The CsbD-like domain-containing protein from Mortierellaceae offers a binder little nonpolar bulk to hold. Its site is mostly helical and rich in alanine, with a few valine, leucine and isoleucine side chains set among polar and charged ones. A binder has to cover these small greasy patches while accommodating the charges around them.

Target sequence: MSSYMGSAKQFVGQKLGSPDMVASGVAQKNQADNILRDATAKTHAEGHGHNVEGQAQKKVGSLTGDKTMYAKGEVNDAIGNAQRSV

Starting design, a 91-residue minibinder: SRDAMLAFRNFERLIRATGDPRRIVRILKRKERSVSRPALKKLIRAVIRDFDIAMEDGEDEAMPEMLNLFLGALKSIVEKEMRKELARAHQ

Modelled complex:
């Protein structure tokens, strides 16, 4: 079993092992209107931040020859574009 | 809509249960063909490119972080769509 399989199982466990997140979501349900308004503003801000980070990563990756950083920059840029397009 | 969040949860479960990065890429390619929004197509293609680079370089440790980033972004997009539908329904 490769290190990828171990990392994937760890990744899944971290996401699925967030019972505090589930319990917090249930506890916050009563104030949904305020949360929805704040979350909408946060989603737009996150999109812009992903574009800024992506452009920086692409520039640094291009200058240093770091293919991985460039690819991460492309993903972050695309995330920002997708979040802002909704 | 609740259908959109259910579809996301099913997709997330499929991705997280799949341990083989080549199988994950095949799933992403199928998903890219099924979505209609150009921005989502571009995002999925960028993630596929990142996986291809990581597999070529033998950097297995980077793939879970990219999956976290991608799935988190997709969830945020679905949640925003749901809030917009809810807001319109209450006008």
């Amino acid at each position: 079993m490769s290190s990828y399989m171990g990392s994937a199982k760890q990744f899944v466990g971290q996401k699925l092992g967030s019972p505090d997140m589930v319990a917090s979501g249930v506890a916050q349900k009563n104030q949904a209107d305020n949360i929805l308004r704040d979350a909408t503003a946060k989603t737009h801000a996150e999109g812009h931040g992903h574009n800024v980070e992506g452009q920086a990563q692409k520039k640094v990756g291009s200058l240093t020859g770091d293919k991985t950083m460039y690819a991460k920059g492309e993903v972050n840029d695309a995330i920002g574009n997708a979040q802002r397009s909704v | 809509s609740r259908d959109a969040m259910l579809a996301f949860r099913n997709f997330e479960r499929l991705i997280r249960a799949t341990g083989d990065p080549r199988r994950i890429v095949r799933i992403l390619k199928r998903k890219e063909r099924s979505v209609s929004r150009p921005a989502l197509k571009k995002l999925i293609r960028a993630v596929i490119r990142d996986f291809d680079i990581a597999m070529e370089d033998g950097e297995d440790e980077a793939m879970p972080e990219m999956l976290n980033l991608f799935l988190g972004a997709l969830k945020s997009i679905v949640e925003k769509e749901m809030r917009k539908e809810l807001a319109r329904a209450h006008q």

All structures and binding outcomes here are computational estimates, and none has been measured.

## Mutant 1: Leu69Arg

Leu69, in the binder's fourth helix, rests against target Ile79. Arginine leaves predicted binding about the same and is not kept. It still touches Ile79, and adds a salt bridge to target Glu53 and a hydrogen bond to target Asn76. These bonds may only repay the cost of partly shielding a charge from water.

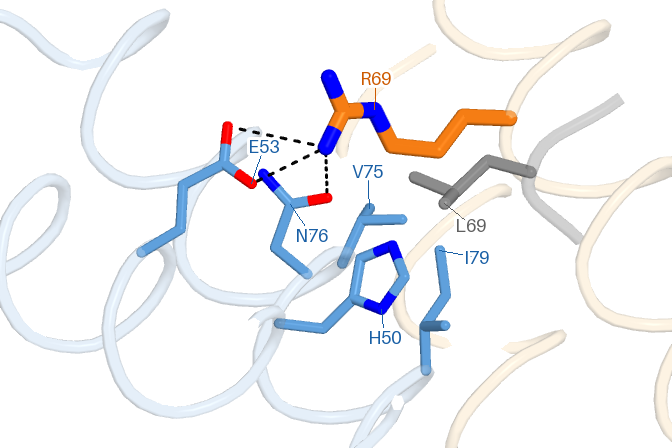
Leu69Arg, with the old side chain gray, the new one orange, and target residues including Glu53, Asn76 and Ile79 blue. Only one of the repeated predictions is pictured each time, with dashes for its possible hydrogen bonds; a bond that most other predictions lack is treated as absent in the text.

## Mutant 2: Arg37Phe

Arg37 lies in a binder loop and grazes target Val86. The change is predicted to impair binding severely and is dropped. No reliable bound arrangement emerges, and losing so faint a contact does not explain why.

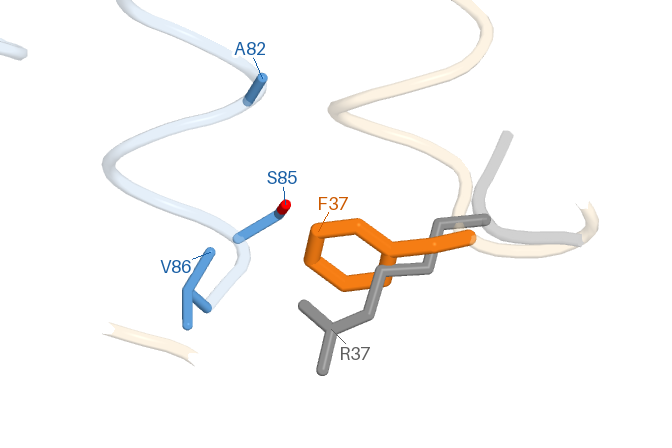
Arg37Phe, overlaid on the earlier pose, near target Ala82, Ser85 and Val86.

## Mutant 3: Leu67Arg

Binder Leu67, in helix 4, has no consistent contact with the target. This mutant greatly underperforms the start in silico and is discarded. Its placement is uncertain; one possibility is that arginine disturbs the binder's own nonpolar packing.

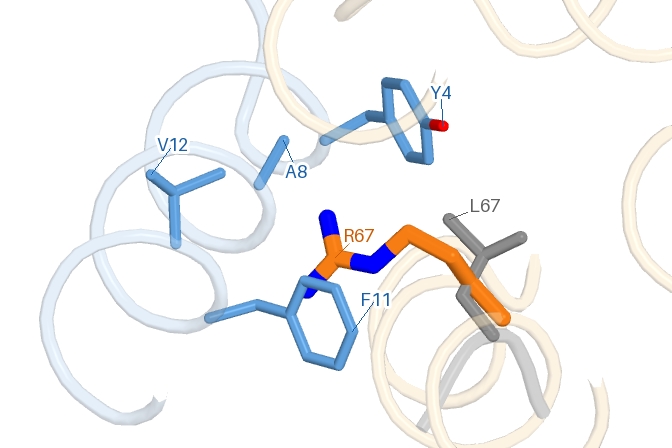
Leu67Arg, overlaid on the earlier pose, with target Tyr4, Ala8, Phe11 and Val12.

## Mutant 4: Val47Lys

Binder Val47, in helix 3, sits against target Val75. The predicted effect is strongly negative, so valine stays. The complex cannot be modelled with confidence, plausibly because a long, charged side chain fits poorly where two valines meet.

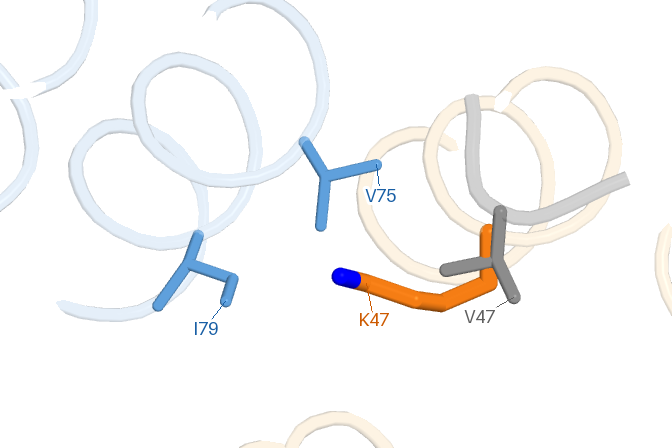
Val47Lys, overlaid on the earlier pose, beside target Val75 and Ile79.

## Mutant 5: Asp60His/Ile77Phe

Both changes fall in binder helix 4, where Asp60 has no lasting target contact and Ile77 nestles among target Ala82, Gln83 and Val86. Together they are predicted to impair binding greatly, and neither is kept. No dependable complex results. The ring may be too bulky for isoleucine's place, but its effect cannot be separated from that of His60.

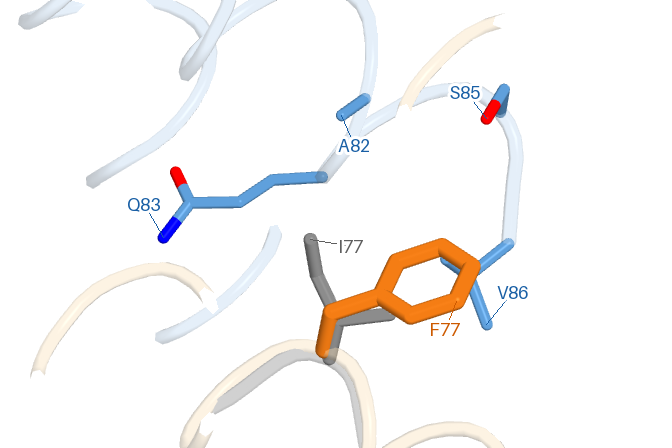
Ile77Phe, overlaid on the earlier pose, with target Ala82, Gln83 and Val86.

## Mutant 6: Pro21Ala

Pro21, in binder helix 2, does not steadily touch the target. In silico, the mutant underperforms by a wide margin, and proline remains. The binding geometry is unresolved and the contacts offer no explanation, though proline might help set the binder's shape.

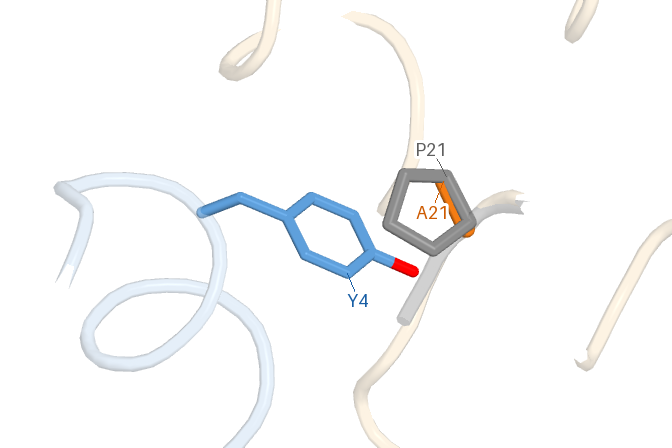
Pro21Ala, overlaid on the earlier pose, with target Tyr4.

## Mutant 7: Arg49His/Ile77Phe

Binder Arg49, in helix 3, forms a salt bridge with target Glu74, while Ile77 contacts target Ala82, Gln83 and Val86. The pair has a large negative predicted effect and is set aside. No trustworthy docking emerges. Histidine, shorter and mostly neutral, would probably lose the bridge. Phe77 is shared with mutant 5, which makes it suspect, but it is not tested alone.

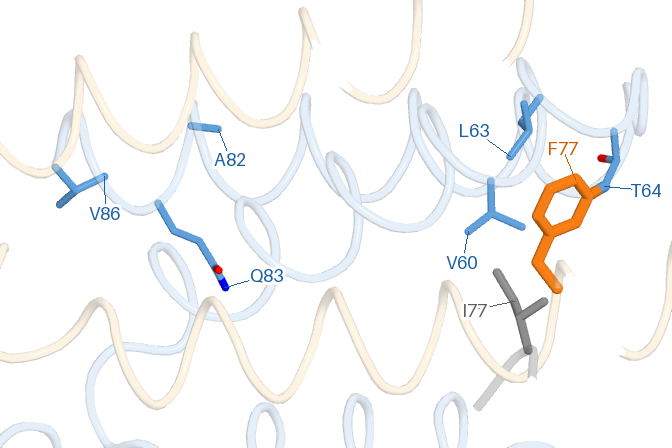
Ile77Phe with target Val60, Leu63, Thr64, Ala82, Gln83 and Val86.

## Mutant 8: Arg83Ala

Arg83, late in binder helix 4, leans on target Ala39. Alanine is predicted to improve binding greatly, making this the best design so far. Ala83 meets target Ile35 and Leu36, while binder Leu86 gains contact with target Ala32 and binder His90 with target Gln28. Removing the long, positive side chain seems to let the end of the helix settle against the target.

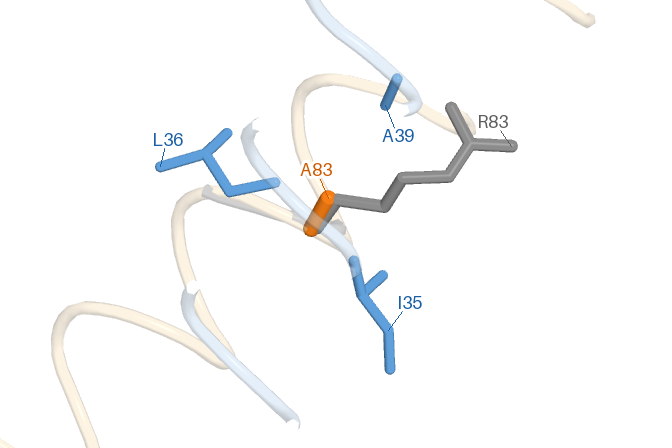
Arg83Ala, with the old binder overlaid on the new pose, near target Ile35, Leu36 and Ala39.

## Mutant 9: Lys80Val/Lys84Arg

In helix 4 of the Ala83 design, Lys80 touches target Thr40, Thr43 and Val86 and hydrogen-bonds to the Val86 backbone; Lys84 touches target Leu36. The mutant outperforms that design in silico, and both changes are carried forward. Val80 contacts target Ala39, Thr43 and Val86, and Arg84 stays on Leu36. The hydrogen bond is lost, as is a contact between binder Ile53 and target Lys67. Valine may suit this methyl-rich patch, although neither change can be credited alone.

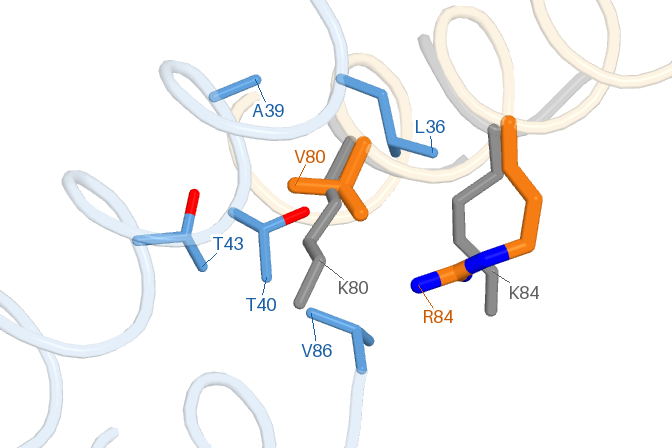
Lys80Val/Lys84Arg with target Leu36, Ala39, Thr40, Thr43 and Val86.

## Mutant 10: Arg84Ser

The binder's new Arg84 lies against target Leu36. With serine, the predicted effect is neutral, and arginine is retained. Ser84 only brushes Leu36, suggesting that a long side chain here adds little.

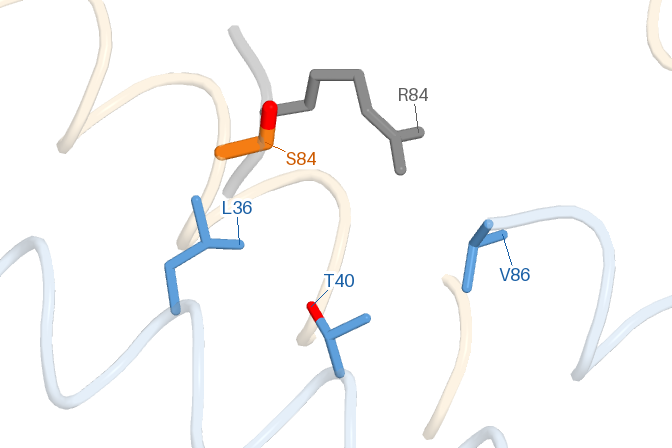
Arg84Ser with target Leu36, Thr40 and Val86.

## Mutant 11: Asp50Ser

Binder Asp50, in helix 3, now skims target Thr68, Ala71, Lys72 and Val75. The mutant roughly matches the best design so far in silico and is not adopted. Ser50 lightly touches Ala71 and Val75. Binder Ile53 and Glu59 pick up target Lys67 and Thr68, respectively, while binder Leu69 and Ile77 lose target Ile79 and Gln83. These shifts may cancel out.

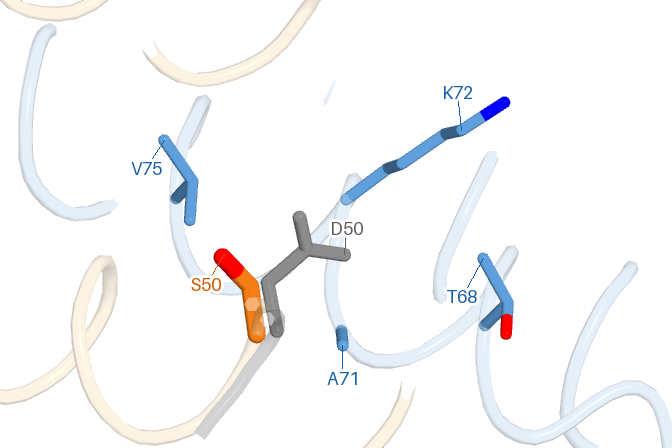
Asp50Ser with target Thr68, Ala71, Lys72 and Val75.

## Mutant 12: Leu43Ala/Leu69Ser

Binder Leu43, in helix 3, covers target Ala78 and Ile79, and Leu69 also reaches Ile79. Predicted binding is essentially unchanged, and both leucines stay. Ala43 keeps the same partners, whereas Ser69 only grazes target His50 and Ile79. Binder Phe70 now contacts Ile79 and binder Asp50 forms a salt bridge with target Lys72, perhaps compensating, though binder Glu65 comes near the like-charged target Glu53.

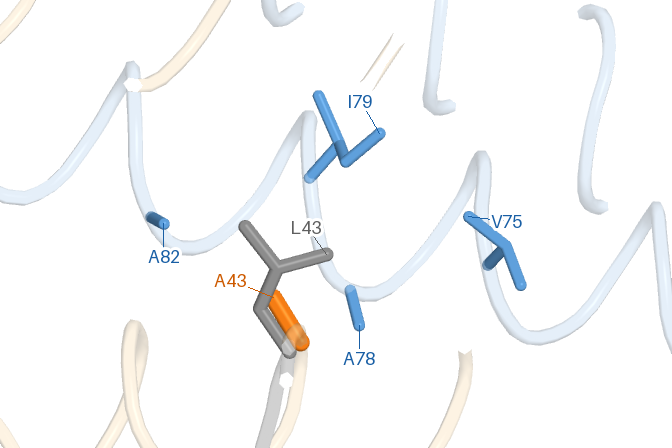
Leu43Ala with target Val75, Ala78, Ile79 and Ala82.

## Mutant 13: Ala73Phe/Arg84Leu

In binder helix 4, Ala73 faces target Ile79 and Arg84 touches target Leu36. The combination is predicted to impair binding sharply and is rejected. It yields no convincing complex. Since position 84 accepts serine, crowding by Phe73 is the likelier cause, but Leu84 is not cleared.

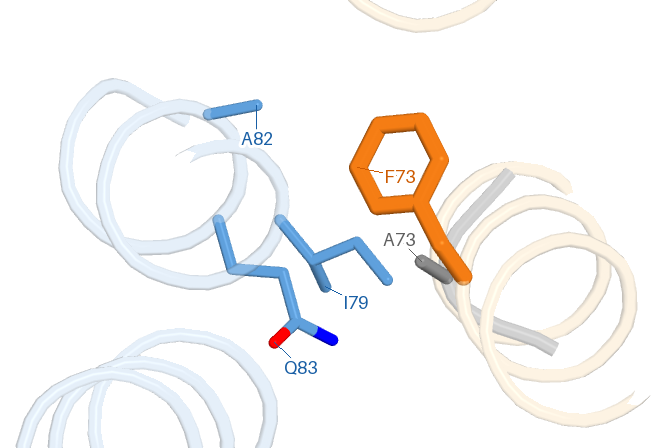
Ala73Phe with target Ile79, Ala82 and Gln83.

## Mutant 14: His90Trp

His90, at the tip of binder helix 4, contacts target Gln28 and Lys29. Tryptophan makes no clear difference to predicted binding and is not kept. It lies along target Ser2 through Ser7 and Lys29, with hydrogen bonds to Ser3 and Ser7, while binder Leu86 loses target Ala32. The target's N-terminus may be too mobile to reward the added contact.

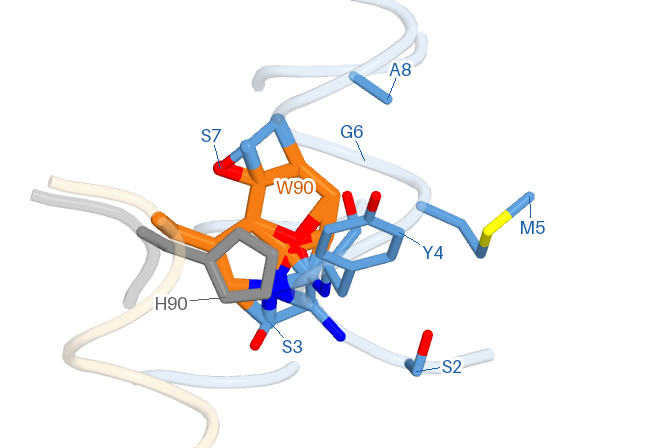
His90Trp with target residues Ser2 through Ala8.

## Mutant 15: Ala73Leu/Val80Asn

Binder Ala73 abuts target Ile79, and Val80 meets target Ala39, Thr43 and Val86. The mutant underperforms heavily in silico, and neither change survives. Its binding mode is unclear. Leucine may crowd Ile79, asparagine may place an unpaired polar group in the methyl-rich patch, or both.

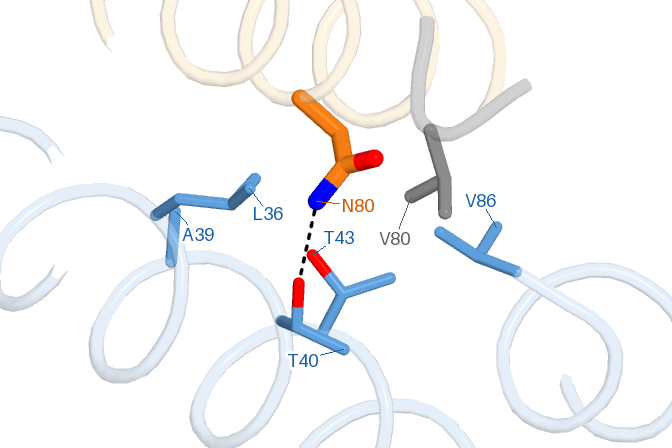
Val80Asn with target Leu36, Ala39, Thr40, Thr43 and Val86.

## Mutant 16: Met66Gln/Ala83Glu

Along binder helix 4, Met66 lies over target Lys72 and Val75, and Ala83 over target Ile35 and Leu36. The predicted effect is negligible, so the best design so far stands. Gln66 makes only faint contact, while Glu83 keeps both partners. Binder Asp50 gains target Val75, and binder Leu69 and Leu86 lose target Ile79 and Ala32. Tolerance of glutamate suggests that position 83 need not be tiny, and that arginine's drawback is its charge or extra reach.

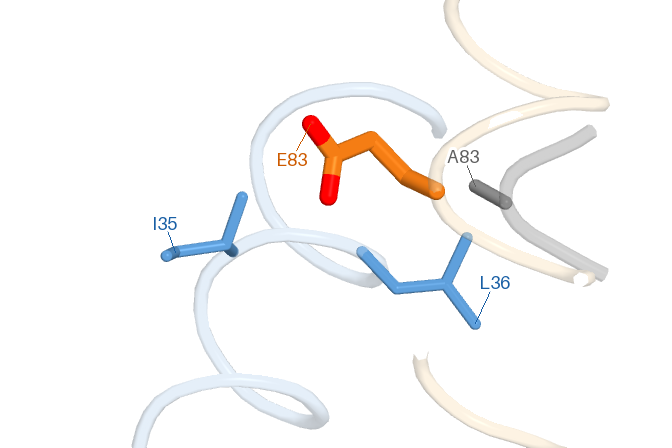
Ala83Glu with target Ile35 and Leu36.

## The resulting design

The best design overall is mutant 9, which carries Lys80Val/Arg83Ala/Lys84Arg and far outperforms the start in silico, with a confidently modelled interface.

Its sequence: SRDAMLAFRNFERLIRATGDPRRIVRILKRKERSVSRPALKKLIRAVIRDFDIAMEDGEDEAMPEMLNLFLGALKSIVEVEMARELARAHQ

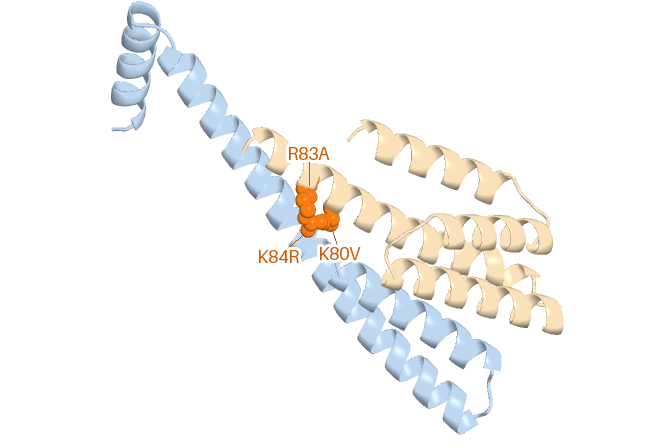
The whole final complex, with the target pale blue, the binder pale orange and the side chains of Lys80Val/Arg83Ala/Lys84Arg as orange spheres.

## What this target wants

The predictions favor two binder helices presenting a compact, largely nonpolar face. Ala46 and Val47 cover target Val75, Ala73 meets target Ile79, and Ile77 fits against target Ala82, Gln83 and Val86, with binder Arg49 pairing with target Glu74 alongside. The end of helix 4 extends this face over target Ala32, Ile35 and Leu36. The clearest predicted gain comes from alanine in place of arginine at binder position 83, with a further gain from Val80 and Arg84 together.

Binder positions 43, 50, 66, 69, 84 and 90 each tolerate some substitution, and extra polar bonds at 69 or 90 bring no predicted benefit. The predictions argue against lysine at 47 and, on the evidence of paired changes only, against bulk at 73, phenylalanine at 77 and asparagine at 80. They also favor keeping binder Pro21, Arg37 and Leu67, even though these touch the target little or not at all.